Fitting a minibinder to a MarR family regulator

The surface covered by the binder in this post was a mostly helical patch, mixing charged, polar and hydrophobic side chains, on a MarR family winged helix-turn-helix transcriptional regulator from Companilactobacillus. All structures and binding outcomes here were predicted from models of the complex, not measured.

Target sequence: MKNIGYLAQDISILHRQYYKDTREQFDALKLNPTAACILLSVGDYPEITQNHVARLLVVDKGLATREIKKMETLGYLSKHDGSGKSKILELTENGAQVVDQIQDIRKKWWEKRFADTGLTEDSPLVASIERVVDSIVDPVEE

Starting minibinder, 63 residues: MTVEELIEEAKDIIRGRLSGDDDDDMTEESVVTIARQLAENYDADDEAYREVRAAALEFFRAN

The binder's first helix lay along target residues Asp60 to Lys70, while its second reached from target Val58 across to Asn32 and Tyr19. Each step tested binder substitutions against the incumbent, the best design so far.

Step 1 combined p.Glu9Lys and p.Arg17Lys in the first helix and was predicted to be deleterious. Glu9 had formed salt bridges with target Arg66 and Lys70, whereas the positively charged lysine found no steady partner. Lys17 kept the salt bridge to target Asp60 but lost arginine's packing on Lys61 and Gly62. Either loss could have mattered.

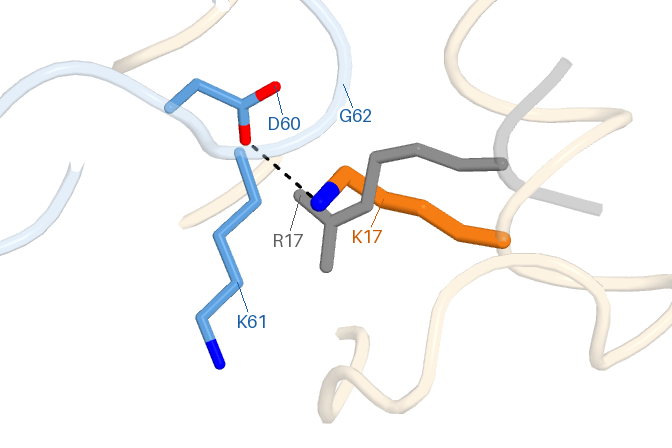
p.Arg17Lys beside target Asp60, Lys61 and Gly62, with the old side chain gray, the new one orange and target residues blue. Only one of the repeated predictions is pictured each time, with dashes for its possible hydrogen bonds; the description keeps to bonds found in a majority of the models.

In step 2, p.Asp22Asn, p.Thr33Val, p.Ile34Val and p.Asp43Tyr were expected to reduce affinity. Ile34 had rested on target Asp60 and Asp43 on target Tyr19, while the other two contributed little contact. The variant could not be placed reliably, leaving the cause unclear.

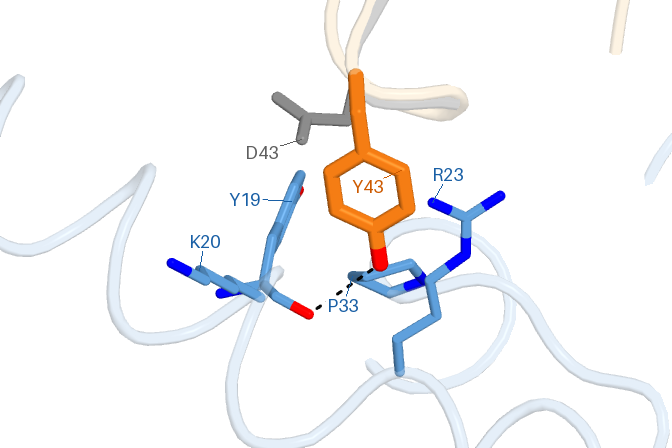
p.Asp43Tyr with target Tyr19, Lys20, Arg23 and Pro33.

Step 3 tried p.Glu9Lys, p.Ile13Ser and p.Arg17Gln, giving what was expected to be a much weaker binder. Its position on the target was uncertain. Small, polar serine probably could not replace Ile13's packing on target Gly62, Leu63 and Arg66, and the other substitutions removed the charges behind several salt bridges.

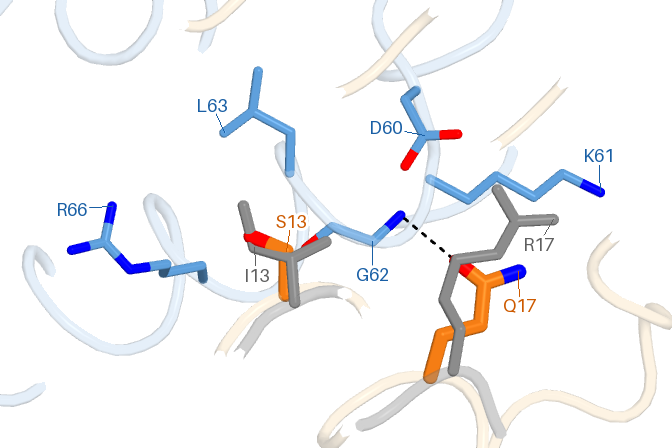
p.Arg17Gln and p.Ile13Ser with target Asp60, Gly62, Leu63 and Arg66.

The pair in step 4, p.Ile13Phe and p.Asn41Gln, was computed to be strongly unfavorable. Asn41, in the second helix, had hydrogen-bonded to target Thr34 and its backbone. No dependable complex emerged, but both replacements were larger and may have overfilled their sites.

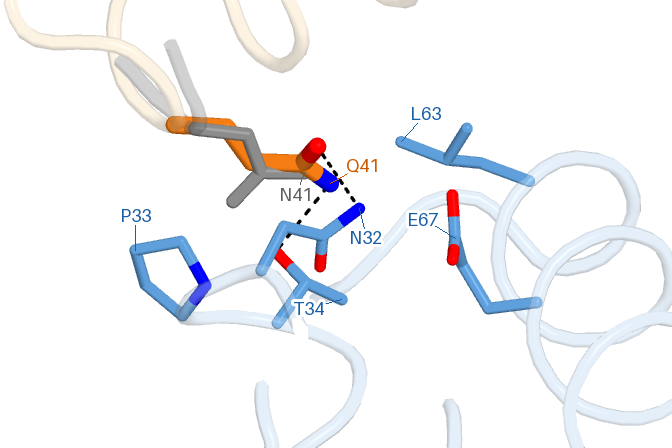
p.Asn41Gln near target Asn32, Pro33 and Thr34.

Step 5 brought p.Asp12His, p.Ile13Met and p.Asp43Gln, which were expected to reduce affinity sharply. Histidine gave up the charge that had paired Asp12 with target Arg66, and flexible methionine replaced a compact, branched residue. Without a credible bound model, neither could be singled out.

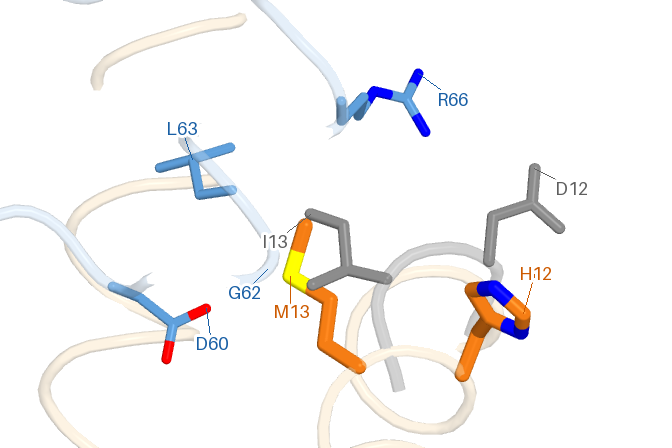
p.Ile13Met and p.Asp12His facing target Gly62, Leu63 and Arg66.

For step 6, p.Asp12Tyr, p.Asp22Ala, p.Ser30Gln and p.Asn41Thr were predicted to be highly deleterious. The binding geometry was unresolved. Threonine may have been unable to reproduce Asn41's hydrogen bonds, though tyrosine also put a bulky ring beside target Arg66.

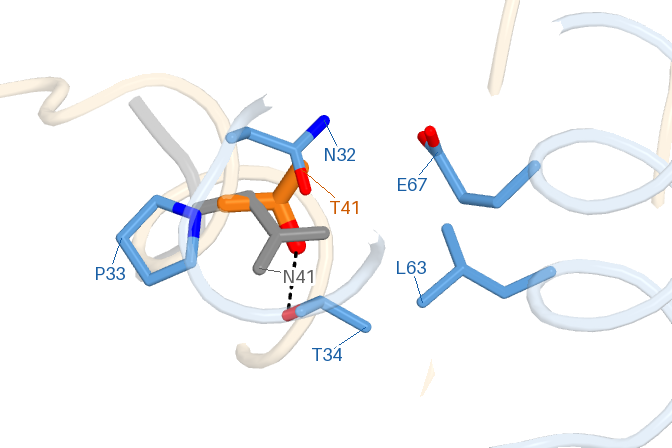
p.Asn41Thr beside target Asn32, Pro33 and Thr34.

Step 7 joined p.Glu9Asp, p.Ser30Gly, p.Ile34Tyr and p.Leu38Arg and was expected to yield a far weaker binder. It had no convincing placement. Arginine brought charge to where Leu38 had met the target's hydrophobic Leu63, a plausible mismatch, and glycine may have loosened the second helix.

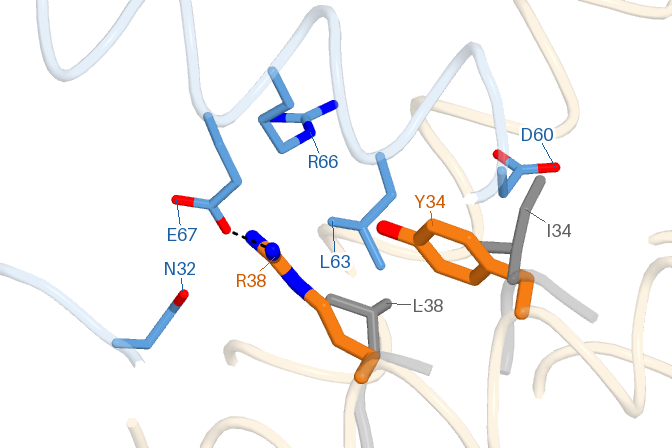
p.Leu38Arg and p.Ile34Tyr near target Asp60, Leu63 and Arg66.

In step 8, p.Arg17Phe, p.Gln37Tyr and p.Asp43Glu were computed to be very unfavorable. Gln37 had hydrogen-bonded to the target backbone at Val58 and Asp60. The new complex was uncertain, but tyrosine could hardly mimic that amide, and phenylalanine offered target Asp60 no polar group.

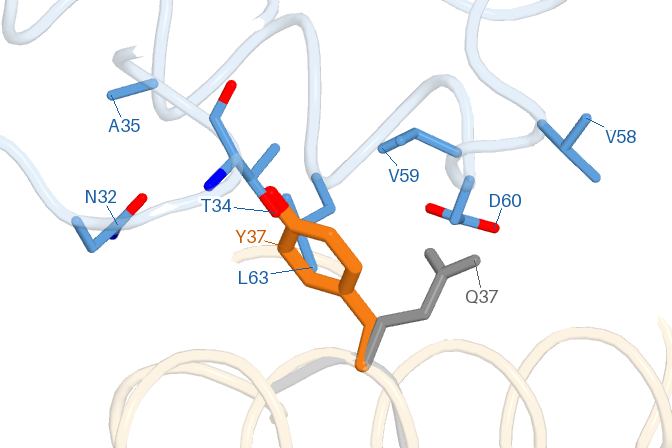
p.Gln37Tyr, overlaid on the earlier design's pose, with target Val58, Val59 and Asp60.

Step 9 grouped p.Gln37Tyr with p.Leu38Gln and p.Asp43Asn, a set expected to reduce affinity greatly. Again the binder found no reliable position. It had probably given up both the backbone hydrogen bonds and the hydrophobic contact with target Leu63.

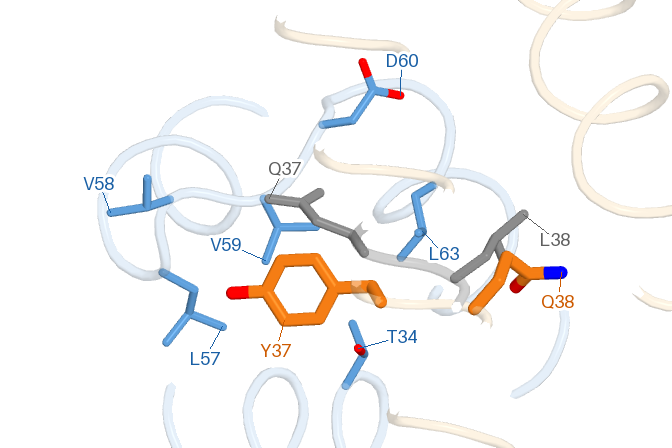
p.Gln37Tyr and p.Leu38Gln beside target Val58, Val59, Asp60 and Leu63.

Step 10 paired p.Asp12Ile with p.Asn41Asp and was predicted to be beneficial. Ile12 still packed on target Arg66, whose long side chain offers a nonpolar flank, so the lost salt bridge appeared dispensable. Asp41, nearly asparagine's shape, kept the hydrogen bonds and added packing on target Pro33 and Thr34, despite the like charge of target Glu67 nearby. Both were carried forward in the new incumbent.

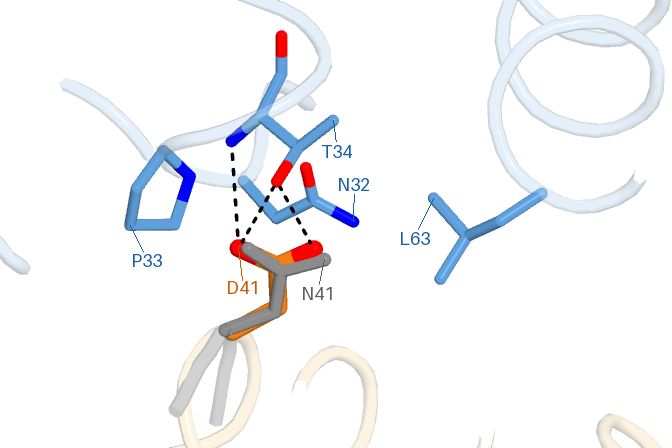
p.Asn41Asp with target Asn32, Pro33, Thr34 and Leu63.

In step 11, p.Arg17Tyr, p.Asp21Glu and p.Asp22Val were expected to enhance affinity. Tyr17 traded the salt bridge for hydrogen bonds to target Asp60 and the Gly62 backbone, and removed a positive charge from beside target Lys61. Two previously unengaged loop positions also made contact: the longer Glu21 formed a salt bridge with target Lys69, and Val22 packed on target Lys61, Gly62 and Thr65. All three joined the incumbent, their individual shares unknown.

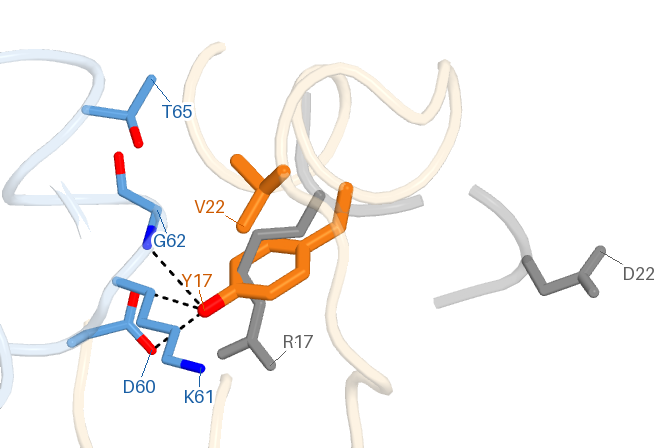
p.Arg17Tyr and p.Asp22Val with target Asp60, Lys61, Gly62 and Thr65.

Step 12, with p.Asp24Asn and p.Leu38Ile, was expected to give a weaker binder. Loop residue Asp24 had been forming a salt bridge with target Lys61, which neutral asparagine could only lean against. Isoleucine, branching closer to the backbone than leucine, only grazed target Leu63.

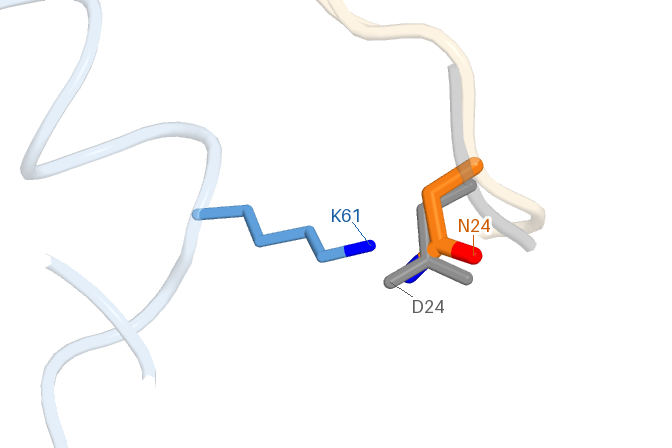
p.Asp24Asn next to target Lys61.

The substitutions of step 13, p.Asp24Glu, p.Leu38Phe and p.Tyr42Phe, were predicted to be severely deleterious. Glu24 retained the salt bridge, and Phe38 still touched target Leu63. Phe42, lacking a hydroxyl, lost the hydrogen bond to target Asn32, and binder Asp41 stopped packing there too. Disruption around Asn32 was one possible cause.

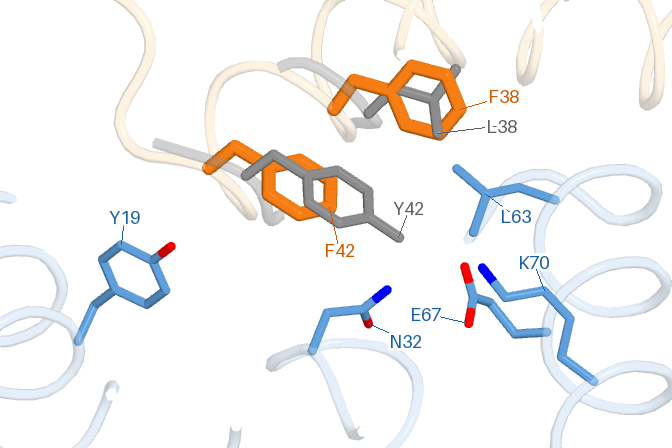
p.Tyr42Phe and p.Leu38Phe with target Tyr19, Asn32 and Leu63.

Step 14 introduced p.Ile12Leu, p.Ser30Arg and p.Ile34Ala and was predicted to be roughly neutral, so the incumbent stayed. Leu12 and Ala34 kept their packing on target Arg66 and Asp60, respectively, while Arg30, like serine, only brushed Asp60. These positions seemed tolerant, although binder Ile13 lost contact with target Arg66, and binder Leu38 with target Leu63.

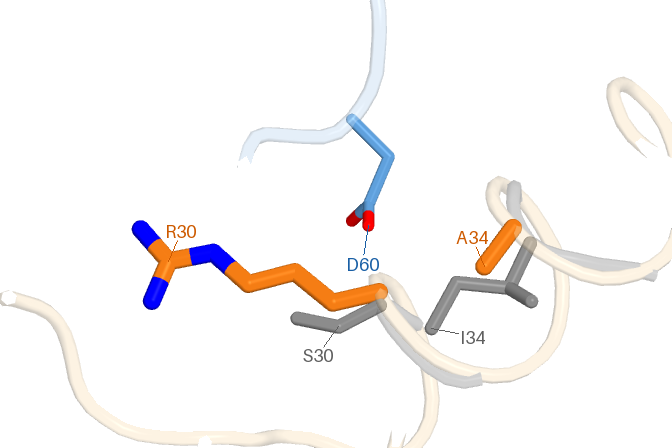
p.Ile34Ala and p.Ser30Arg around target Asp60.

In step 15, p.Ser30Ala and p.Leu38Phe were computed to be unfavorable. Position 30 remained marginal and Phe38 still packed on target Leu63, so the contacts offered little explanation. The ring may have fitted less well than leucine.

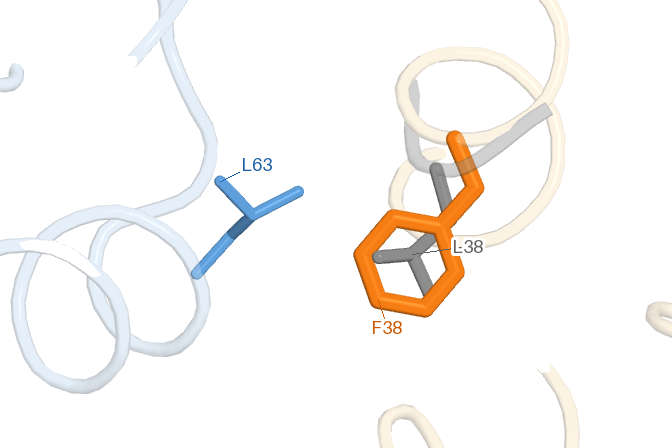
p.Leu38Phe against target Leu63.

Step 16 made p.Tyr17Leu, p.Asp24Val, p.Leu38Met and p.Asp41Leu, together expected to reduce affinity drastically. No trustworthy complex was obtained. The hydrophobic replacements at 17, 24 and 41 could not supply the earlier polar bonds to target Asp60, Lys61 and Thr34, which likely contributed.

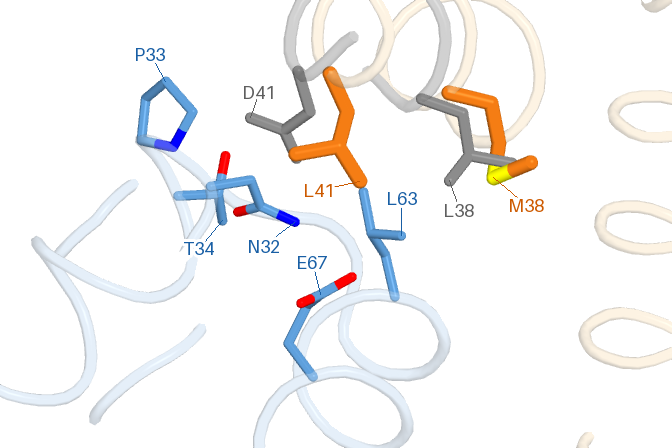
p.Asp41Leu and p.Leu38Met near target Asn32, Thr34 and Leu63.

Step 17 combined p.Gly16Leu, p.Asp43Met, p.Asp46Glu and p.Phe60Leu and was expected to produce a stronger binder. Where glycine had made no steady contact, Leu16 packed on target Thr65, Arg66 and Lys69. Met43 extended its loop's contact from target Tyr19 to His15 and Arg16. The two third-helix substitutions stayed off the interface, so added packing was the likelier explanation. Binder Asp23 gained hydrogen bonds to target Asn51 and Lys61, while Glu21 and Val22 left target Thr65 and Asp24 lost its salt bridge. All four substitutions were kept.

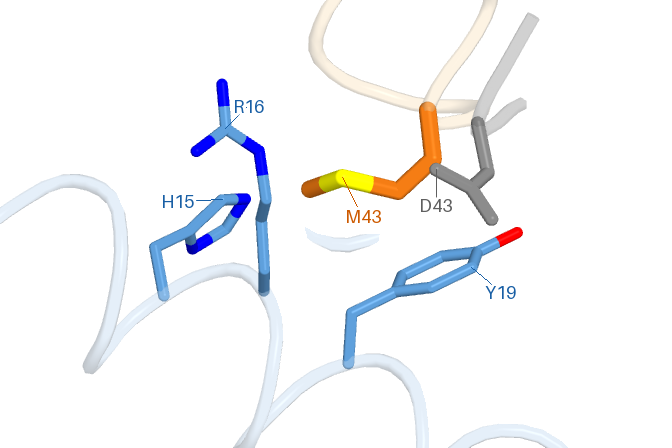
p.Asp43Met with target His15, Arg16 and Tyr19.

That design, carrying the substitutions of steps 10, 11 and 17, was the best overall. It had a confidently modelled interface and was expected to be a much stronger binder than the start.

Final sequence: MTVEELIEEAKIIIRLYLSGEVDDDMTEESVVTIARQLAEDYMADEEAYREVRAAALEFLRAN

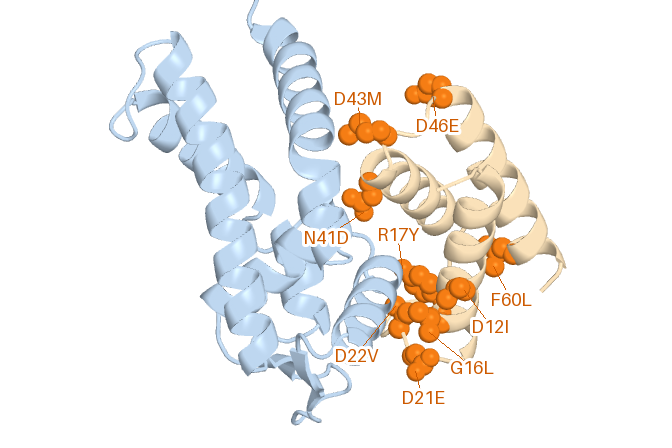
The final complex, target pale blue and binder pale orange, with side chains that differ from the start as orange spheres.

Because substitutions always came in groups, the lessons were inferences. The predictions favored covering the target from Lys61 to Lys69 with aliphatic side chains at binder positions 12, 13, 16 and 22, flanked by Glu9 and Glu21 to pair with target Arg66 and Lys69. They favored leucine at 38 against target Leu63, and a long hydrophobic residue at 43 against target His15, Arg16 and Tyr19.

They also favored well-fitted hydrogen bonding: Tyr17 to target Asp60 and Gly62, Gln37 to the target backbone at Val58 and Asp60, a short Asp41 to target Thr34, and Tyr42 to target Asn32. Positions 30 and 34 appeared more forgiving. The changes to avoid, by these predictions, were a positive charge at 9, replacing Ile13 or Leu38, and stripping or reshaping the polar groups at 37, 41 and 42.